The target is exosome complex component MTR3, from vertebrates.

Target sequence: MPGDHRRIRGPEESQPPQLYAADEEEAPGTRDPTRLRPVYARAGLLSQAKGSAYLEAGGTKVLCAVSGPRQAEGGERGGGPAGAGGEAPAALRGRLLCDFRRAPFAGRRRRAPPGGCEERELALALQEALEPAVRLGRYPRAQLEVSALLLEDGGSALAAALTAAALALADAGVEMYDLVVGCGLSLAPGPAPTWLLDPTRLEEERAAAGLTVALMPVLNQVAGLLGSGEGGLTESWAEAVRLGLEGCQRLYPVLQQSLVRAARRRGAAAQP

Starting binder, a 79-residue minibinder: GKSLSALSKEKREAMEEALRRGKEYDDDIDTNPSSPVDALAQIFRAADKAREAGDEELLEQAIVNMMVIAVEFPDNREN

Folding the sequences together gives this model.
């Protein structure tokens, strides 16, 4: 069939890796369930932002930028009853706001409108997983903003966005207890269902269940868990969590190196 | 175009340079995008080709330019 040639070497429609796997899959679903796809991470490339990061995780590509701190809009005028201190209550800690968008050209079939429920749900998940790692008590009456832009969705998009956002926050010099590293998992269906670490988009589409874990790797503390679908027994979910946390630890050194590189680039620019 | 007129001359020139270098790897890249969404798409293609070719300098230039577009046009929506 396609004849055209054919082997079509066109850009995005060329023979994608999944076709290779299908051709070679004399053993479908036998890829190493603990495999992590290649990662490319760069922090601090945009000097005009407070902090920034770019991450490629397999086929997923995401940009993050951090802005602020700026005066929090809701704390003063929210106007609840004044607390015992006479000021707007709850202004003693900072706020972290996260936004998540897909680039228009990244969508294939996601089709969700920009700003729809899926994007807001992912933005909230991002916020909830990052908040424990940020020392918000150091930012009273202030708001930090994280913007994530997904350029390409090759699977594990929330995990990639979490990781990139944590890098961007660290690059911004935001006070943090630790980084946050994300890893995705998908439960492959079949007679012997198996959790696959760092799933591709195709693996996610076929999965019976999914999980994204977020880890603060130095503290070895979970920052977030977001699960969906039918994962079966509690022991199955426990195994998925363990696998995802191990994946996060394996990714941590690469991320740390990207921050060291960014800091050195800043130092070299200051030195003639 | 007018849609990109919000960019300073310096930022527009940097974008055009990254696209021109990207076109050396992918002749289909448009070096004169007409909208912020189109610019982001073309720079992304340049980044993708730079990554495949191992051209680290172009890749970083493309990433910077994508971030500039995203910051200057935060909704990333074609309207």

All structures here are computed rather than measured, so every effect on binding drawn from them is a prediction.

## Design 1: M67→F

Binder M67, on helix 3, lies against target L46 and the strand residues S52, A53, Y54 and L63. With phenylalanine here, predicted affinity is lower than for the starting binder, which remains the template, the best design so far. The ring keeps target L46 and L63 and reaches A65, but leaves S52, A53 and Y54, and the binder shifts. A rigid ring probably follows this surface less well than flexible methionine.

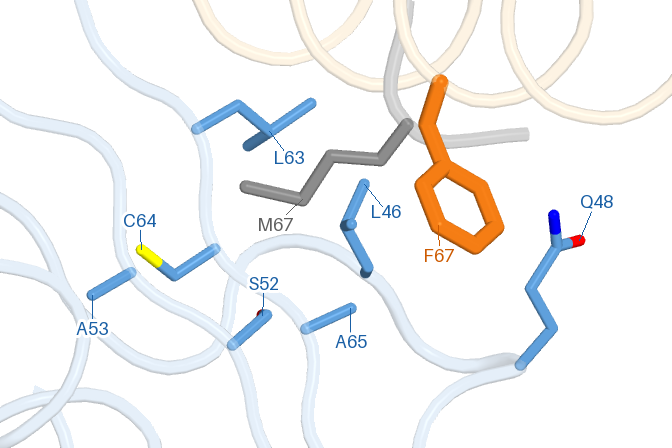
M67→F near target L46, S52, A53, L63 and A65, with the old side chain gray, the new one orange and target residues blue. Dashes in these pictures mark polar contacts in a single prediction; only those that persist from model to model count as bonds in the text.

## Design 2: E78→S

E78, in the binder's C-terminal loop, has no lasting contact with the target. The modelled interface improves with serine, and E78→S enters the template. S78 rests against target R101 and hydrogen-bonds to it, although binder E56 loses its hydrogen bond to target Y40. A short polar side chain may settle beside this arginine more readily than the longer glutamate, despite glutamate's complementary charge.

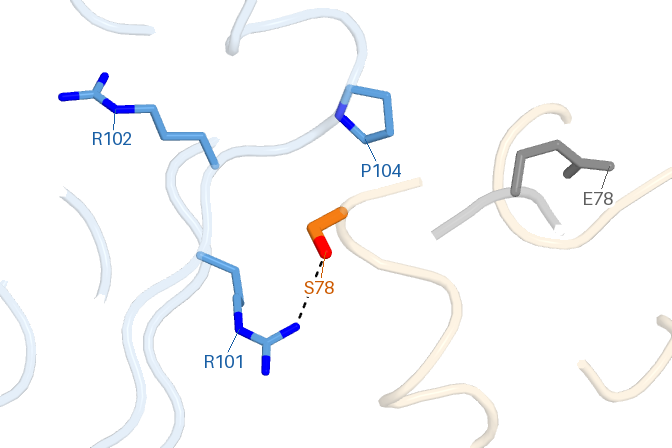
E78→S near target R101, R102 and P104, with the old binder laid onto the new pose.

## Design 3: E56→M

In the current template, binder E56 on helix 3 touches no target residue consistently. Methionine gives lower predicted affinity and is not kept. M56 only grazes target I8, while binder M67 gains contact with target L45. These contacts explain little, though removing a negative charge near target R42, its salt-bridge partner in the starting binder, may be a cost.

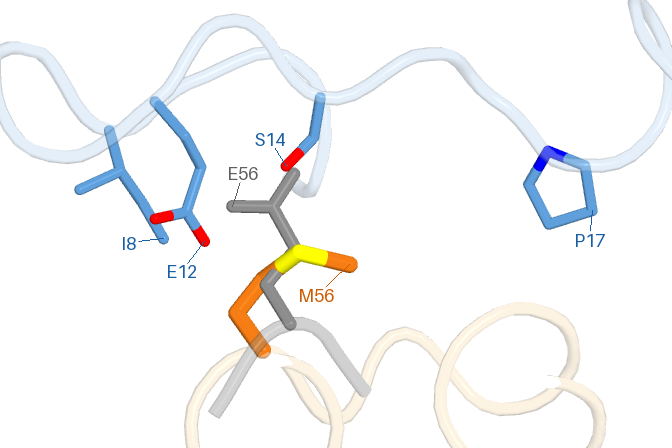
E56→M with target I8, E12, S14 and P17.

## Design 4: V64→L

Binder V64 sits on helix 3 against L45, in a target loop. The modelled interface deteriorates sharply with leucine, so valine stays. The binder can no longer be placed reliably, which leaves its new contacts unknown. One possibility is that the helix lies too close to this loop to accommodate a longer side chain.

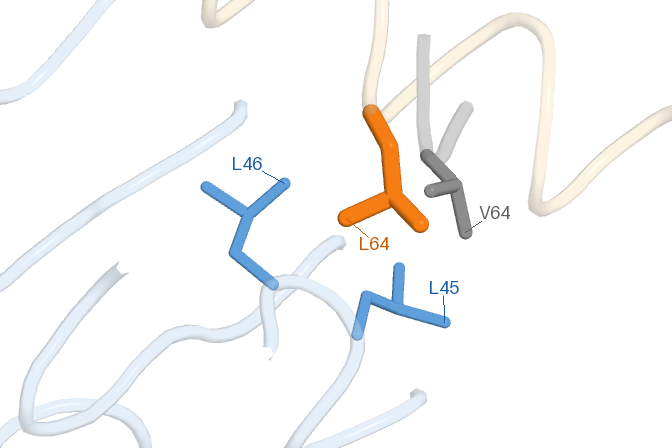
V64→L beside target L45 and L46.

## Design 5: L59→K

L59, on binder helix 3, leans on the ring of target Y40. Predicted affinity is much lower with lysine, and the template is unchanged. K59 still meets Y40 and forms a salt bridge with target E56, and binder M67 picks up target L45. Meanwhile, binder R51 loses its own packing and salt bridge with target E56, along with a hydrogen bond to target Y54. Lysine may repay those losses poorly, but the contacts alone do not account for so large a drop.

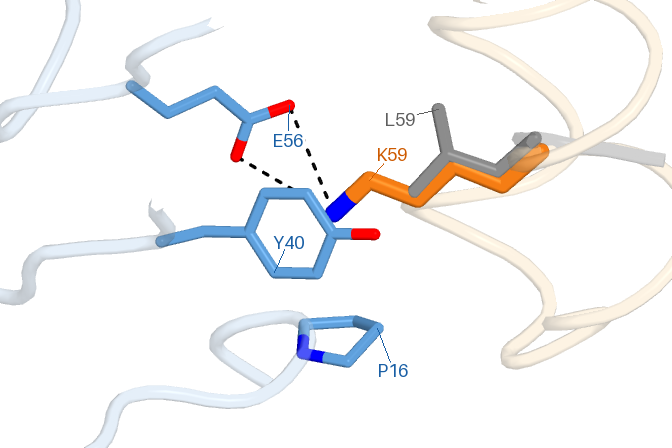
L59→K with target P16, Y40 and E56.

## Design 6: A70→L

Binder A70, further along helix 3, makes only glancing contact with target L149. Leucine leaves predicted affinity far lower and is dropped. No dependable binding pose emerges, so the cause is uncertain. The light contact of alanine need not mean spare room: its small size may be what lets the helix approach the target's sheet.

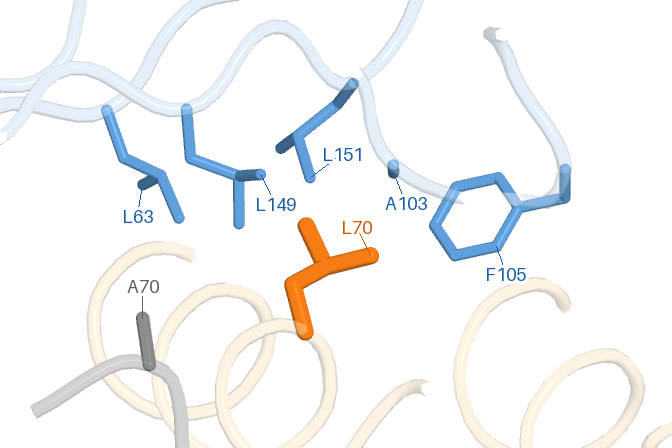
A70→L laid onto the earlier pose, among target L63, A103, F105, L149 and L151.

## Design 7: L59→R

Binder L59, which lies against target Y40, now becomes arginine. Predicted affinity is higher, and L59→R joins E78→S in the template. Like lysine, R59 keeps the Y40 contact and pairs with target E56, while binder R51 gives up the same interactions with target Y54 and E56. This time, however, binder E56 gains packing and a hydrogen bond with target Y40, and binder E60 gains a salt bridge with target R261.

Since both basic residues pair with target E56, that bridge cannot explain their opposite outcomes. Arginine's longer reach and flat guanidinium group may allow a geometry that also brings the neighbouring glutamates into place.

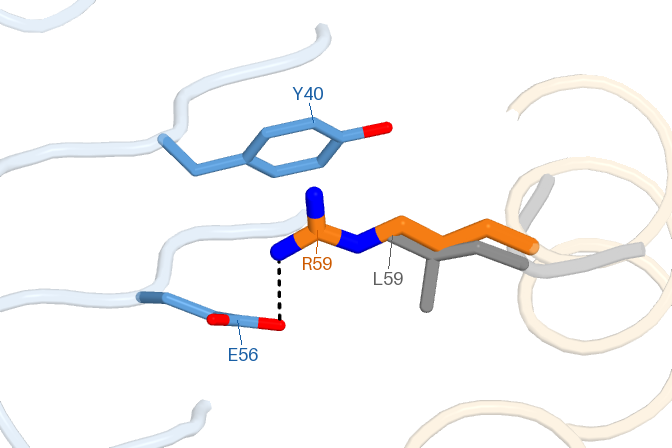
L59→R beside target Y40 and E56.

## Design 8: F44→L

On binder helix 2, F44 contacts target K61, F105, L151 and E152. Leucine improves the modelled interface, and the template takes on F44→L. L44 keeps the hydrophobic partners, F105 and L151, and withdraws from the charged ones. Binder V37 now reaches target F105, and binder D48 forms a salt bridge with target K61, though it also nears the like-charged target E152. The smaller side chain probably lets helix 2 seat better as a whole.

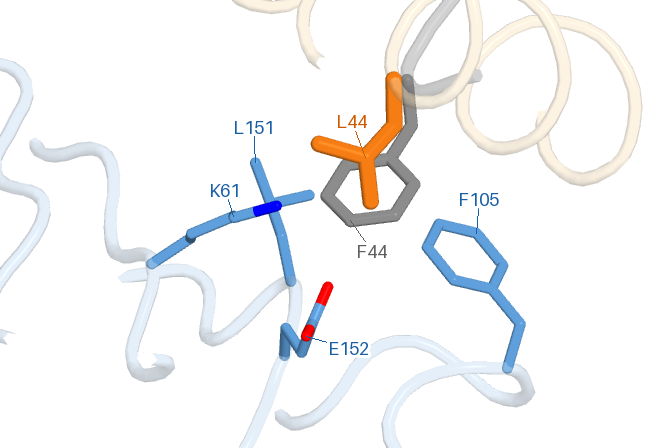
F44→L among target K61, F105, L151 and E152.

## Design 9: E56→Y

In this template, binder E56 lies against target Y40, hydrogen-bonds to it and forms a salt bridge with target R42. With tyrosine the modelled interface deteriorates, so glutamate is retained. Y56 finds no stable partner, although binder V71 gains contact with target L46. Taken with the methionine result, this suggests that the position favors an acidic side chain over uncharged bulk.

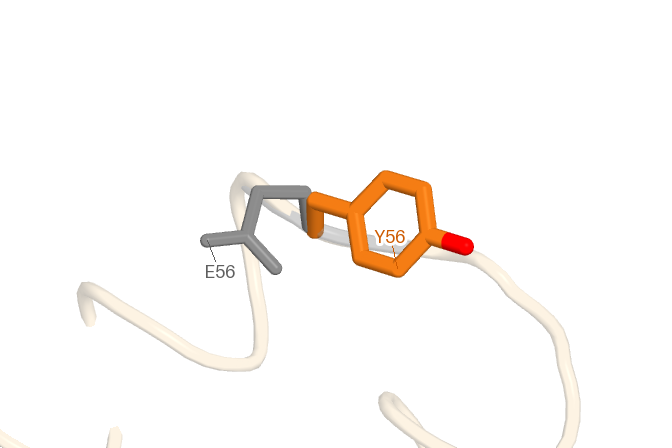
E56→Y, with the old binder laid onto the new pose and no target residue near enough to draw.

## Design 10: S78→W

Binder S78 rests against target R101 from the C-terminal loop. Predicted affinity is about the same with tryptophan, and the template keeps serine. W78 lies against target P104 instead of R101. Aromatic rings often stack well on proline, so the new contact may roughly offset the one given up.

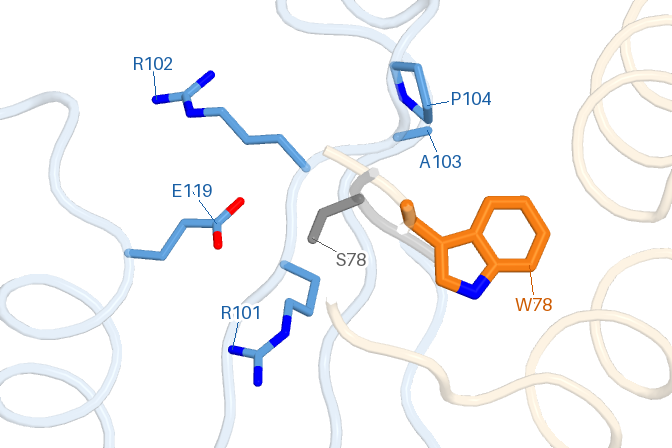
S78→W with target R101, R102, A103, P104 and E119.

## Design 11: A41→R

A41, on binder helix 2, touches F105 in a target loop. Arginine leaves the modelled interface essentially level with the template and is not carried forward. R41 still contacts F105, while binder K11 loses a hydrogen bond to target Q48. The aliphatic stem of arginine can probably stand in for the alanine methyl group, with the charged tip left in solvent.

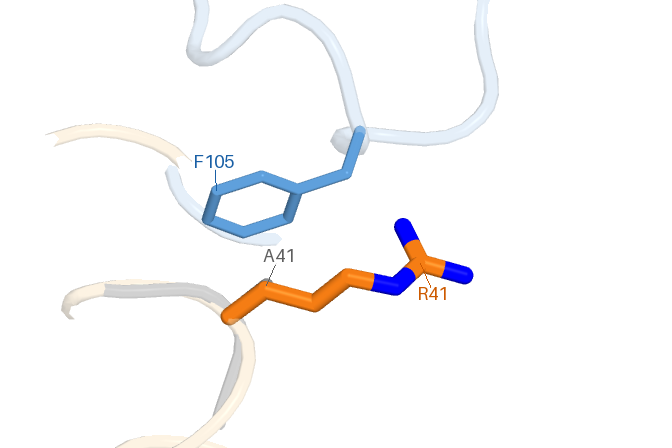
A41→R beside target F105.

## Design 12: M66→Y

Binder M66 extends from helix 3 to L151 on a target strand. The modelled interface deteriorates greatly with tyrosine, and methionine stays. Y66 still meets L151, but the binder moves: its V37 loses target P104 and F105, and its A41 also loses F105. The stiff, bulky ring appears to keep its local contact at the price of prying helix 2 off that target loop.

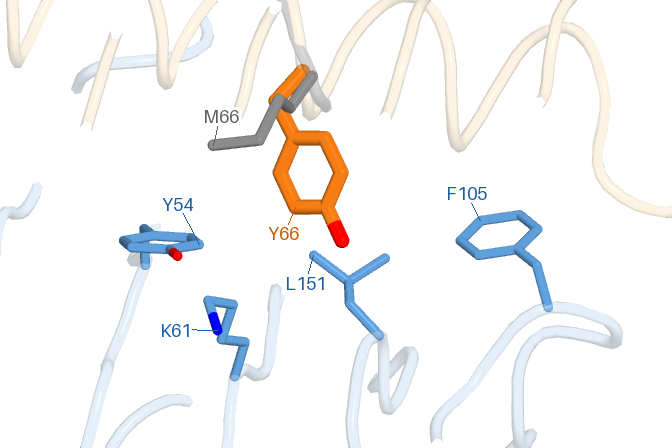
M66→Y near target Y54, K61, F105 and L151, with the old binder laid onto the new pose.

## Design 13: D48→P

D48, within binder helix 2, pairs with target K61 and sits near the negative charge of target E152. Predicted affinity is far lower with proline, which is set aside. The modelled pose is too uncertain for contacts to be read. Proline cannot form the salt bridge and lacks the backbone NH needed for helical hydrogen bonding, so a lost charge pair and a distorted helix may both contribute.

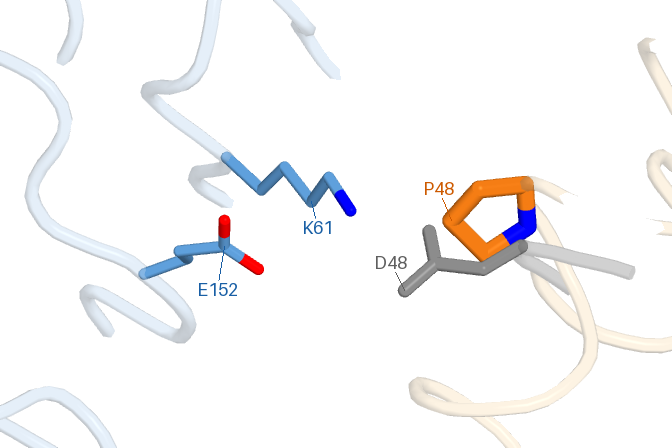
D48→P laid onto the earlier pose, next to target K61 and E152.

## Design 14: M67→V

Binder M67 still spans target L46, S52, A53, Y54 and L63. Shortening it to valine makes predicted affinity much lower, and the template stands. V67 touches target L45, L46 and L63 but not S52, A53 or Y54. Binder L40 gains target L151, while binder E56 loses its interactions with target Y40 and R42. Both valine and phenylalanine give up the same stretch of strand, which suggests that reaching it takes a long, unbranched side chain.

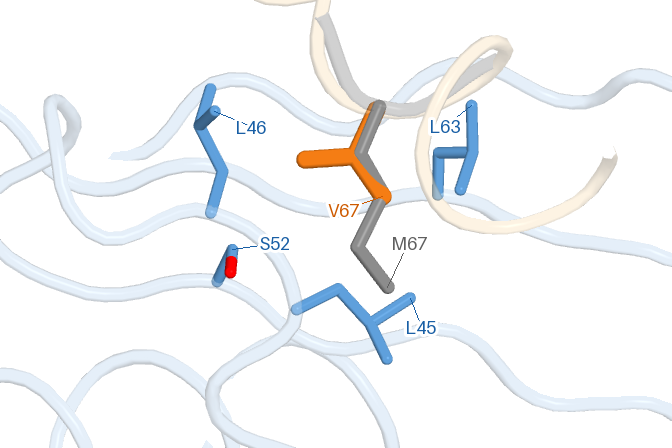
M67→V near target L45, L46, S52 and L63, with the old binder laid onto the new pose.

## Design 15: E72→D

E72, late in binder helix 3, just brushes target Q48. Aspartate makes no appreciable difference to predicted affinity, so glutamate remains. D72 does form a hydrogen bond with Q48. Such a bond may bring little net gain when both groups could otherwise bond with water.

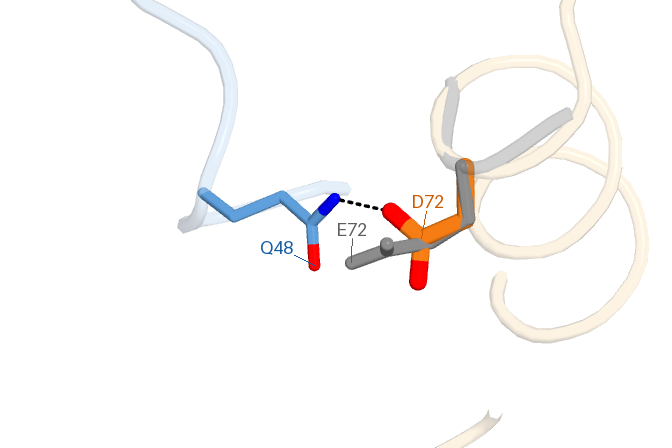
E72→D beside target Q48.

## Design 16: I63→L

Binder I63, on helix 3, nestles among target Y40, L45 and Y54. Its isomer leucine causes the modelled interface to deteriorate and is not adopted. The new side chain keeps Y40 and Y54 but loses L45, which binder M67 now touches. Binder R51 regains its salt bridge with target E56, but binder E56 loses its hold on target Y40, and binder K11 its hydrogen bond to target Q48. With size unchanged, the position of the side-chain branch is probably what matters.

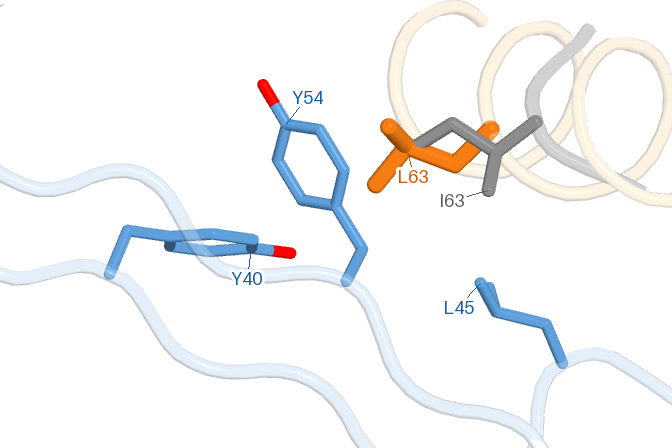
I63→L among target Y40, L45 and Y54.

## Design 17: N79→V

N79, the binder's C-terminal residue, lies at the edge of contact with target P104. With valine, predicted affinity holds about steady, and the template keeps asparagine. V79 is likewise only in marginal contact with P104, so the added hydrophobicity probably has little surface to act on.

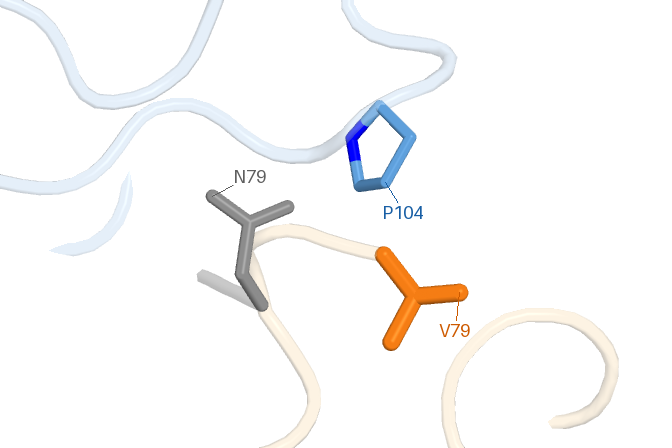
N79→V near target P104.

## Sequence and complex

The best overall is design 8, which carries F44→L + L59→R + E78→S. Its predicted affinity is far higher than that of the starting binder, and its interface is modelled with confidence.

Final binder sequence: GKSLSALSKEKREAMEEALRRGKEYDDDIDTNPSSPVDALAQILRAADKAREAGDEELREQAIVNMMVIAVEFPDNRSN

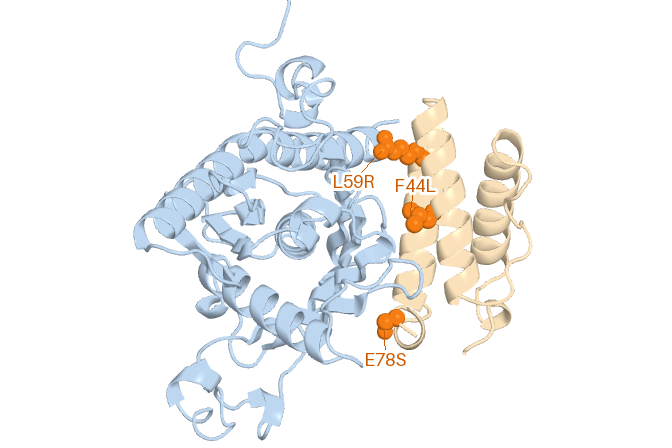
The whole final complex, with the target pale blue, the binder pale orange and the side chains of F44→L + L59→R + E78→S as orange spheres.

## What MTR3 wants from a binder

The predictions favor a closely fitted aliphatic face on binder helix 3. Binder I63, V64 and M67 cover the target patch around Y40, L45, L46 and Y54, while binder M66 meets target L151. The preferred side chains are β-branched at 63 and 64, flexible methionine at 66 and 67, and small at 70. On helix 2, binder V37, L40, A41 and L44 gather around target F105, with leucine preferred to phenylalanine at 44.

Around this core, the models favor specific polar partners. Acidic binder residues at 56 and 60 pair with target R42, and binder D48 with target K61. Arginine at binder 59 engages target Y40 and E56, and lysine is no substitute. In the binder's tail, R77 pairs with target D99, and serine or tryptophan at 78 is preferred to glutamate. Binder positions 41, 72 and 79 tolerate the mutations tried without a predicted gain.

The predictions argue against aromatic rings at binder 66 or 67, a shorter side chain at 67, added bulk at 64 or 70, altered branching at 63, loss of the acid at 56, and proline within helix 2.